# Nanobody mutations against mitochondrial glutaredoxin-2

The target is mitochondrial glutaredoxin-2 from Endopterygota.

Target sequence: MSSKKLDLVKKLIESDFVVIFSKTFCPHCNVTKNIFEDIDQNFTAIELDRRKDCEEIQKVLKRITGARTVPRVFVNGVFIGGASDVKELYENGDLLKYLNNYNRT

Starting nanobody, numbered sequentially along the chain: QVQLQESGGGLVQAGGSLRLSCAASGTILSLFYAGWYRQAPGKERELVAGISLVDRTVYADSVKSRFTISRDNAKNTVYLQMNSLKPEDTAVYYCAAGYTPNPSSAYWGQGTQVTVSS

Modelled complex:
Amino acid sequence: MSSKKLDLVKKLIESDFVVIFSKTFCPHCNVTKNIFEDIDQNFTAIELDRRKDCEEIQKVLKRITGARTVPRVFVNGVFIGGASDVKELYENGDLLKYLNNYNRT
Amino acid sequence: QVQLQESGGGLVQAGGSLRLSCAASGTILSLFYAGWYRQAPGKERELVAGISLVDRTVYADSVKSRFTISRDNAKNTVYLQMNSLKPEDTAVYYCAAGYTPNPSSAYWGQGTQVTVSS
């Protein structure tokens, strides 16, 4: 059950370099997508509100990120935060560093 | 609550090997980003190696190819295998774990001393 959903979420996290767990109607999710678009970074959005297993995935996200809220943003398999965290990284220049170099963390 | 306990440090000659262990209680380590940091006297604490929940790893340039981070989920333990040790690797080594690589929000162990003699 939960271990199968954990494995699914891990596979989703590995499915692209940047993966955003998102909901289609979420303004914070759209701001986050716009940030990645602004720096020409492709991403995969997992639109939870279009999935039958939305609740189960959000439970897994709470376990592995500390919150079930969207967005939950992963870069190269590493959780980097939600909308406010990504915005902060973008505004201070650290987001590009995460995208280009992992050794600085 | 959450406790991280390092072990495996000690005195070793240059060229030798050590394996550090970080056992966790009060949490499931495999759900976190986990890492090893080190601090030499008079220096800033620096990242040595990290491992994500999907087993993606990062290494400091100074230890790349000599050190390997790994995880044993059954033992709730993260390891640092240190080969070809150099005197400049001498430091207190700390285990850390958190949702992100941000050290400010991590849980920390107490540290284990590694001393490499020439």

All structures and outcomes are computed predictions rather than laboratory measurements.

## V54Y/Y59E

In the binder's CDR2, Val54 packs against target Lys10, Glu14 and Gly77, while Tyr59 makes no stable contact. The V54Y/Y59E mutant shows greatly diminished predicted binding, so the starting sequence remains the working design. No reliable pose emerges. Tyrosine may be too bulky at 54, but the trial cannot separate the two mutations.

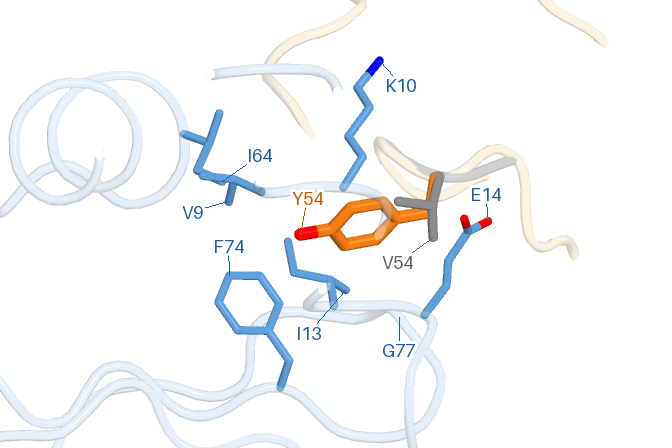
V54Y overlaid on the earlier pose near target Lys10, Glu14 and Gly77, with the old side chain gray, the new one orange and target residues blue. Each close-up shows one of several predicted models, with close polar atoms joined by dashes; the discussion ignores those that don't recur across predictions.

## I28Q

Ile28, in the binder's CDR1, only grazes target Arg63. The prediction for I28Q is essentially no change, and it is not adopted. Glutamine grazes the same arginine, and binder Ser52 gains contact with target Val78. Position 28 seems to contribute little through packing.

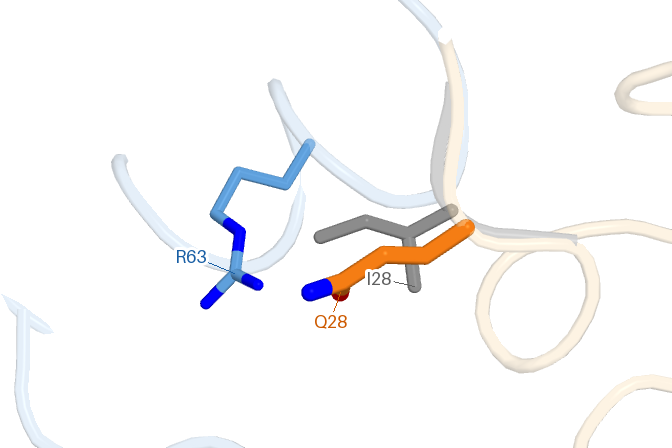
I28Q beside target Arg63.

## I28D

This trial puts a negative charge in place of binder Ile28, at the fringe of target Arg63. When I28D is introduced, predicted binding improves, and it joins the working design. Asp28 makes no stable contact, though binder Ser52 and Arg56 now pack on target Val78 and Asn76, respectively. Attraction to the positive Arg63 is plausible, but the contacts do not establish it.

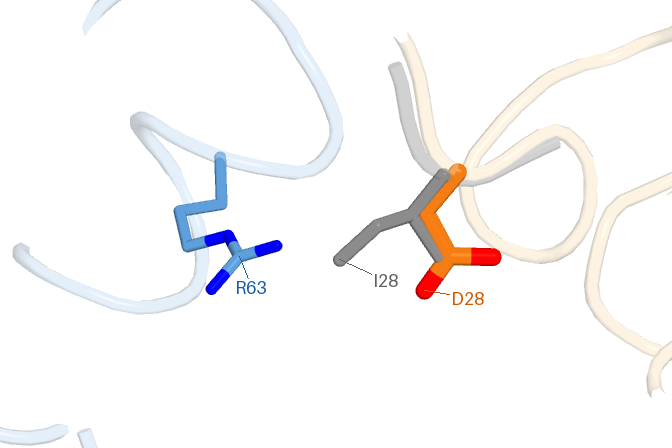
I28D beside target Arg63.

## Y99P

Tyr99, in the binder's CDR3, lies across target Ile64, Thr65, Gly66 and Phe79. The Y99P mutant has sharply diminished predicted binding and is discarded. The model cannot place it reliably on the target. Proline removes a broad aromatic surface and constrains the backbone, and either could be responsible.

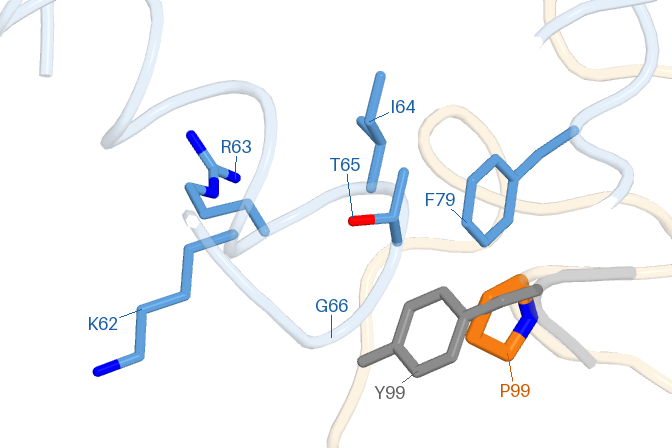
Y99P with target Ile64, Thr65, Gly66 and Phe79.

## R56T

Arg56, in the binder's CDR2, packs against and hydrogen-bonds to Asn76 in a target loop. The prediction for R56T is a gain in binding, and it is carried forward. Threonine keeps the packing and hydrogen-bonds to the backbone of Asn76. A short polar side chain probably fits this loop better than a long, flexible one.

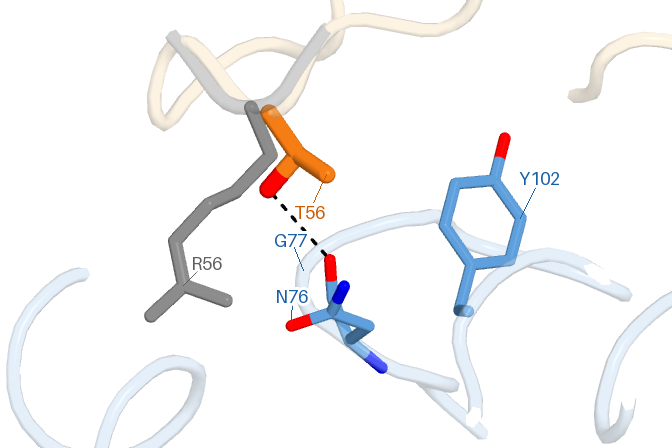
R56T with target Asn76, Gly77 and Tyr102.

## S104D

Ser104, in the binder's CDR3, has no stable target contact. With S104D, predicted binding holds steady, and serine is retained. Aspartate also finds no partner, so the added charge is probably too distant to matter.

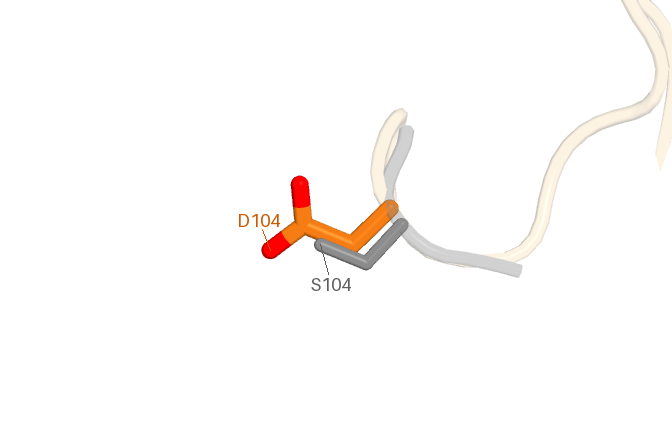
S104D, with no target residue close enough to be drawn.

## S30T/V54I

Binder Ser30 makes no stable contact, whereas Val54 now packs on target Lys10, Ile13, Glu14 and Gly77. The S30T/V54I mutant shows diminished predicted binding and is dropped. Thr30 gains nothing, Ile54 misses Ile13, and binder Ser52 loses its hydrogen bond to the target's Gly77 backbone. The larger isoleucine may displace CDR2, although its effect is not isolated.

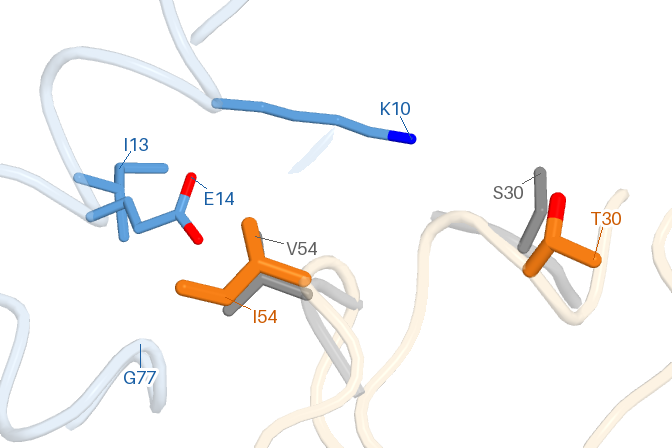
S30T/V54I with target Lys10, Ile13, Glu14 and Gly77.

## Y99Q

Glutamine replaces the binder tyrosine that covers target Ile64, Thr65, Gly66 and Phe79. The prediction for Y99Q is a large loss, and Tyr99 stays. Gln99 reaches only Ile64 and Thr65, and its neighbor Thr100 loses target Ile80. Since glutamine lacks proline's backbone constraint, the missing ring is a likely cause of both losses at this position.

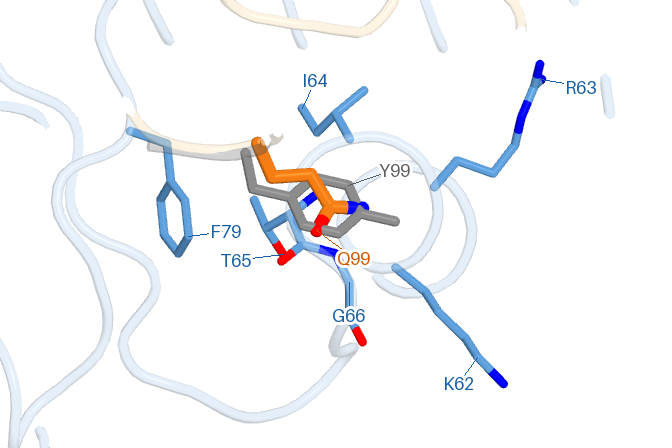
Y99Q with target Ile64, Thr65, Gly66 and Phe79.

## S52R/T56R

Binder Ser52 and Thr56 hydrogen-bond to the target backbone at Gly77 and Asn76, respectively, and pack on Val78 and Asn76. When S52R/T56R is introduced, predicted binding declines steeply, and the pair is rejected. No dependable pose is found. Earlier designs docked with Arg56, so crowding by Arg52 is the likelier cause, though it is not tested alone.

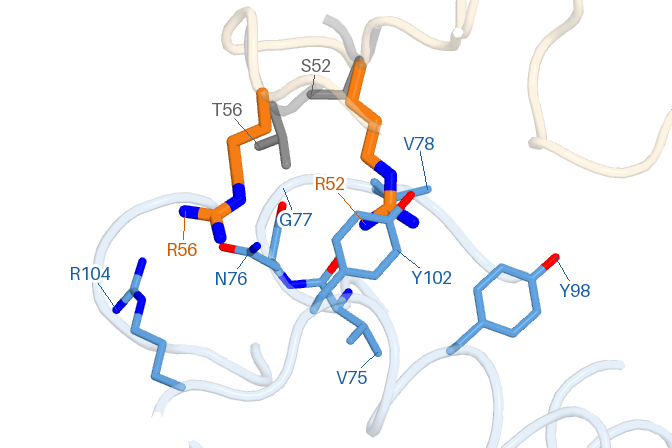
S52R/T56R overlaid on the earlier pose near target Asn76, Gly77 and Val78.

## Y99L/T100Y

Binder Tyr99 spans target Ile64 through Gly66 and Phe79, while Thr100 rests on Phe79 and Ile80 in a target strand. The Y99L/T100Y mutant has greatly diminished predicted binding and is not kept. Its placement on the target is uncertain. A ring at 100 apparently cannot replace the one at 99, and may itself interfere.

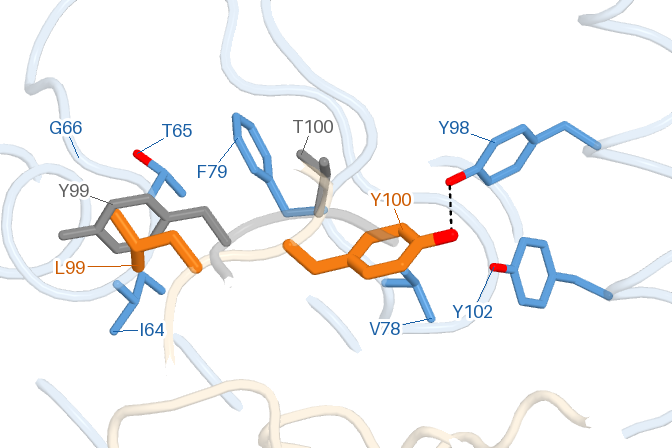
Y99L/T100Y with target Ile64, Thr65, Gly66 and Phe79.

## S30E/A34V

Neither Ser30 nor Ala34, both in the binder's CDR1, has a stable target contact. The prediction for S30E/A34V is a gain, and both enter the working design. Glu30 forms a salt bridge with Lys10 on a target helix, while Val34 makes no stable contact. The charge pair is a plausible explanation, but valine could also help by supporting the loop.

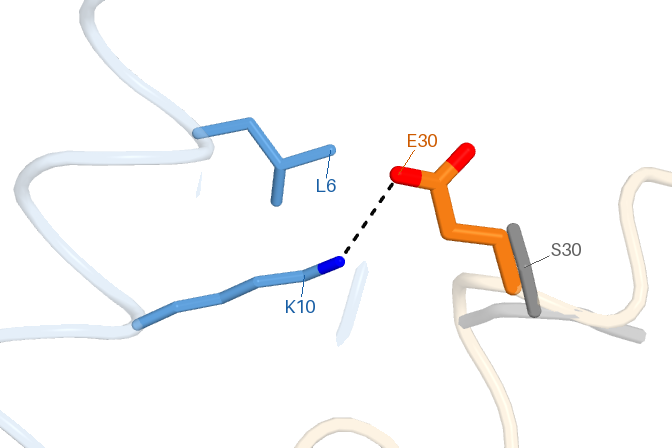
S30E with target Leu6 and Lys10.

## L31Y/Y99L

Leu31, in the binder's CDR1, packs on target Leu6, Arg63 and Ile64, and Tyr99 covers Ile64 through Gly66 and Phe79. With L31Y/Y99L, predicted binding declines sharply, and neither is adopted. Tyr31 keeps leucine's contacts and adds a hydrogen bond to Arg63. Leu99 loses Gly66 and Phe79, and binder Thr100 loses target Ile80. The resemblance to Y99Q suggests that hydrophobicity alone is insufficient at 99, though Tyr31 may share responsibility.

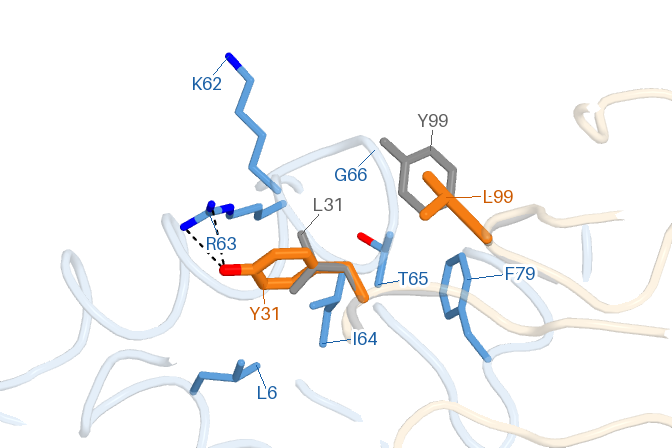
L31Y/Y99L with target Leu6, Arg63, Ile64 and Phe79.

## V58Y

Val58, in the binder's CDR2, touched target Tyr102 at the start but has no stable contact in the working design. The V58Y mutant preserves predicted binding and is not carried forward. Tyrosine makes no lasting contact either, suggesting a tolerant position outside the main interface.

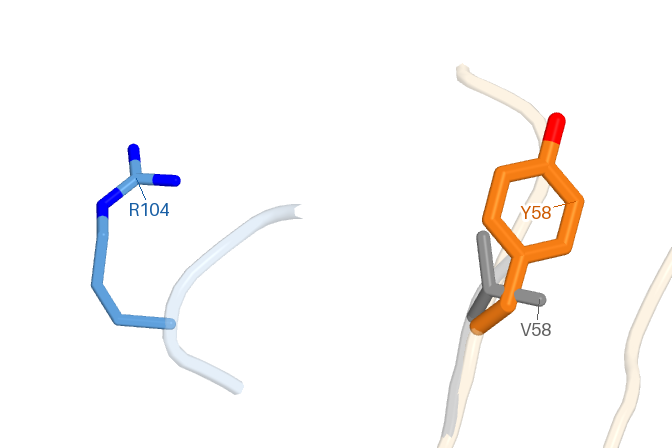
V58Y near target Arg104.

## V54W

Binder Val54 sits between target helix residues Lys10, Ile13 and Glu14 and loop residue Gly77. The prediction for V54W is a large loss, so valine stays. Tryptophan keeps Lys10 and Ile13 but trades Glu14 and Gly77 for Ile64. Binder Glu30 loses its salt bridge, and Leu31 leaves target Leu6 and Ile64. New contacts elsewhere, including a hydrogen bond from binder Tyr33 to target Tyr102, suggest that the bulky ring shifts the nanobody.

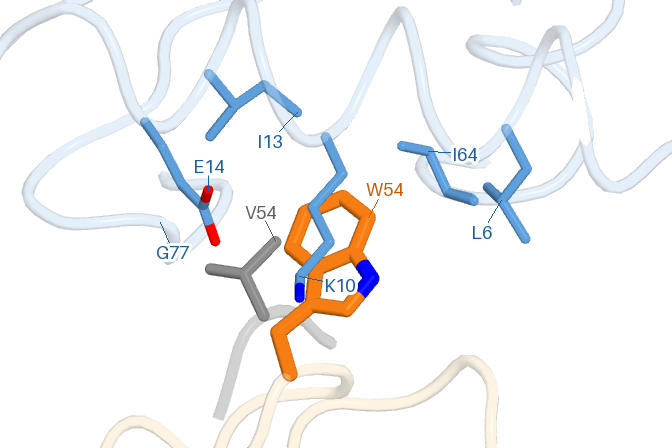
V54W with target Lys10, Ile13, Glu14, Ile64 and Gly77.

## L31Y/Y99A

This trial again alters binder Leu31, which touches target Leu6, Arg63 and Ile64, and Tyr99, which spans Ile64 through Gly66 and Phe79. When L31Y/Y99A is introduced, predicted binding falls steeply, and the pair is discarded. Tyr31 adds target Met1, but Ala99 retains only Thr65 and Phe79, and binder Thr100 again loses target Ile80. Removing the ring at 99 probably dominates, leaving the effect of L31Y unresolved.

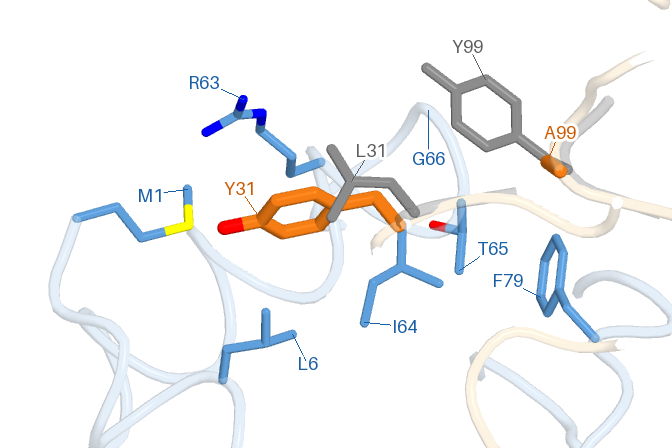
L31Y/Y99A with target Met1, Leu6, Arg63, Thr65 and Phe79.

## T56I

Binder Thr56 packs on target Asn76 and hydrogen-bonds to its backbone. The T56I mutant shows diminished predicted binding and is dropped. Isoleucine keeps the packing but has no hydroxyl, and the hydrogen bond disappears. Binder Ser52 also loses target Gly77 and Val78, suggesting that threonine helps seat this stretch of CDR2.

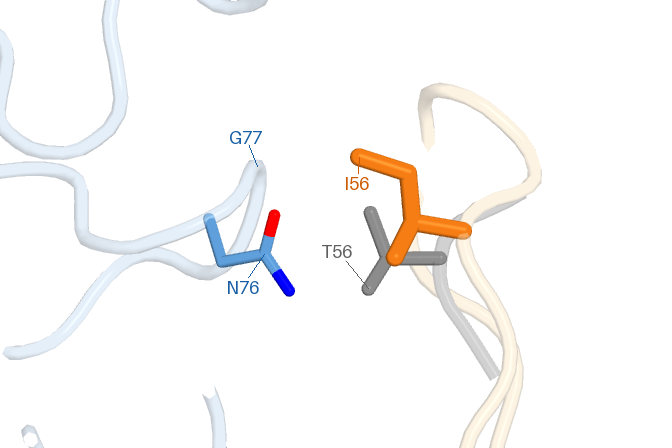
T56I with target Asn76 and Gly77.

## V54L

Leucine adds one carbon to binder Val54, which contacts target Lys10, Ile13, Glu14 and Gly77. The prediction for V54L is a loss, and it is not kept. Leu54 gives up Glu14, the binder's Glu30 salt bridge breaks, and its Leu31 leaves target Leu6 and Arg63. Binder Thr56 gains target Val78. Even modest extra bulk at 54 appears to pull CDR1 out of position.

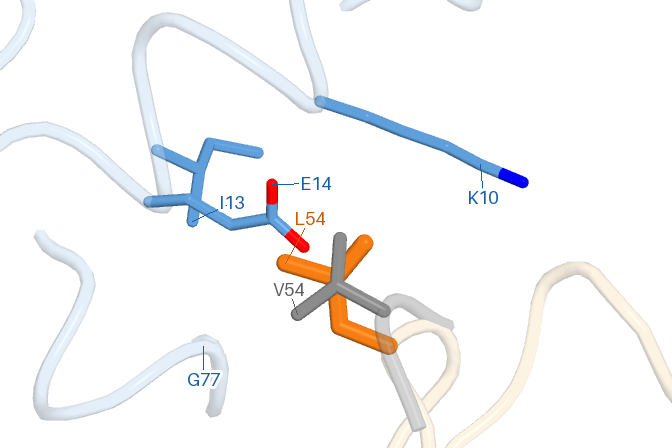
V54L with target Lys10, Ile13, Glu14 and Gly77.

## T56F

An aromatic ring replaces binder Thr56, the hydrogen-bonding partner of the target's Asn76 backbone. With T56F, predicted binding declines, and threonine is retained. Phenylalanine packs more widely, on target Asn76, Val78 and Tyr102, but the hydrogen bond is gone and binder Val54 loses target Ile13. As with isoleucine, a greasier side chain seems a poor exchange for that bond.

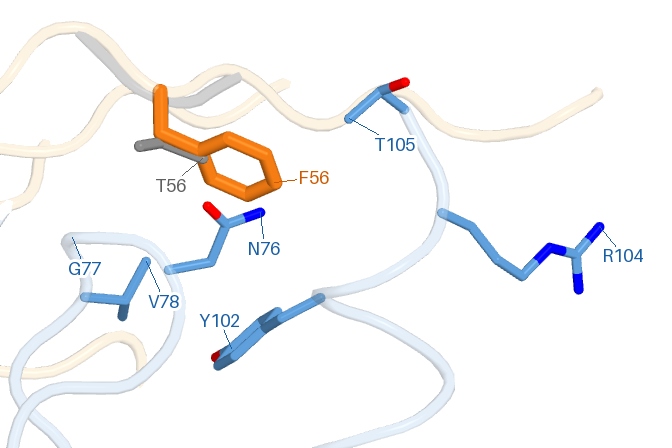
T56F with target Asn76, Val78 and Tyr102.

## L53Y

Leu53, in the binder's CDR2, packs on target Ile64. The L53Y mutant has greatly diminished predicted binding and is rejected. Tyr53 adds target Ile13, and binder Thr56 gains target Val78. However, binder Glu30 loses its salt bridge and Leu31 loses target Leu6 and Arg63. The pattern matches V54L, again suggesting that bulk in CDR2 dislodges CDR1.

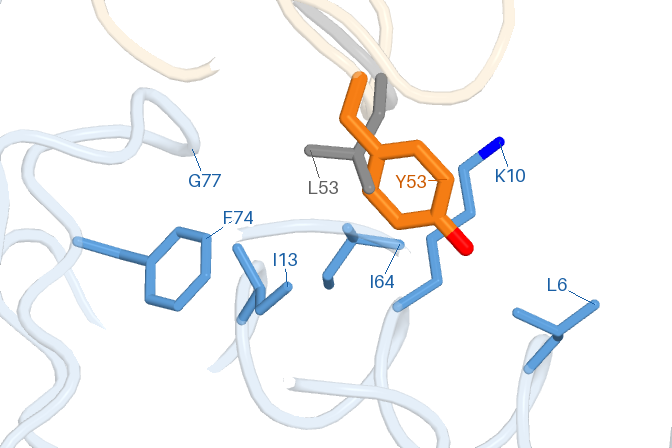
L53Y with target Lys10, Ile13 and Ile64.

## The final design

The best design overall carries I28D/S30E/A34V/R56T and is predicted to bind far better than the starting nanobody. Its interface is modelled with confidence and includes a salt bridge from binder Asp28 to target Arg63, which was not evident when I28D was introduced.

Final sequence: QVQLQESGGGLVQAGGSLRLSCAASGTDLELFYVGWYRQAPGKERELVAGISLVDTTVYADSVKSRFTISRDNAKNTVYLQMNSLKPEDTAVYYCAAGYTPNPSSAYWGQGTQVTVSS

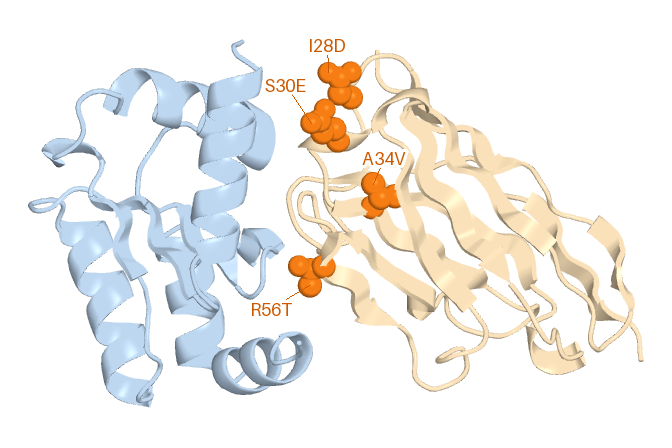
The final complex, with the target pale blue, the binder pale orange and side chains that differ from the start as orange spheres.

## What this target wants from a binder

The predictions favor tyrosine at binder position 99, covering target Ile64, Thr65, Gly66 and Phe79, although no other aromatic residue is tested there. Beside it, binder Thr100 packs on the target's Phe79 and Ile80, while Pro101 and Tyr33 meet its Val78.

In CDR2, they favor a close fit: leucine at 53 against target Ile64, and the compact valine at 54 against Lys10, Ile13, Glu14 and Gly77. Small hydroxyl-bearing residues, Ser52 and Thr56, suit the target's backbone at Gly77 and Asn76. In CDR1, acidic residues at 28 and 30 complement target Arg63 and Lys10, while binder Leu31 packs on the target's Leu6, Arg63 and Ile64. Binder positions 58 and 104 appear tolerant.

The predictions argue against removing the ring at 99, enlarging 53 or 54, placing large hydrophobic residues at 56, or putting arginine at both 52 and 56. New contacts are a poor trade when they displace the backbone hydrogen bonds or the CDR1 contacts already in place.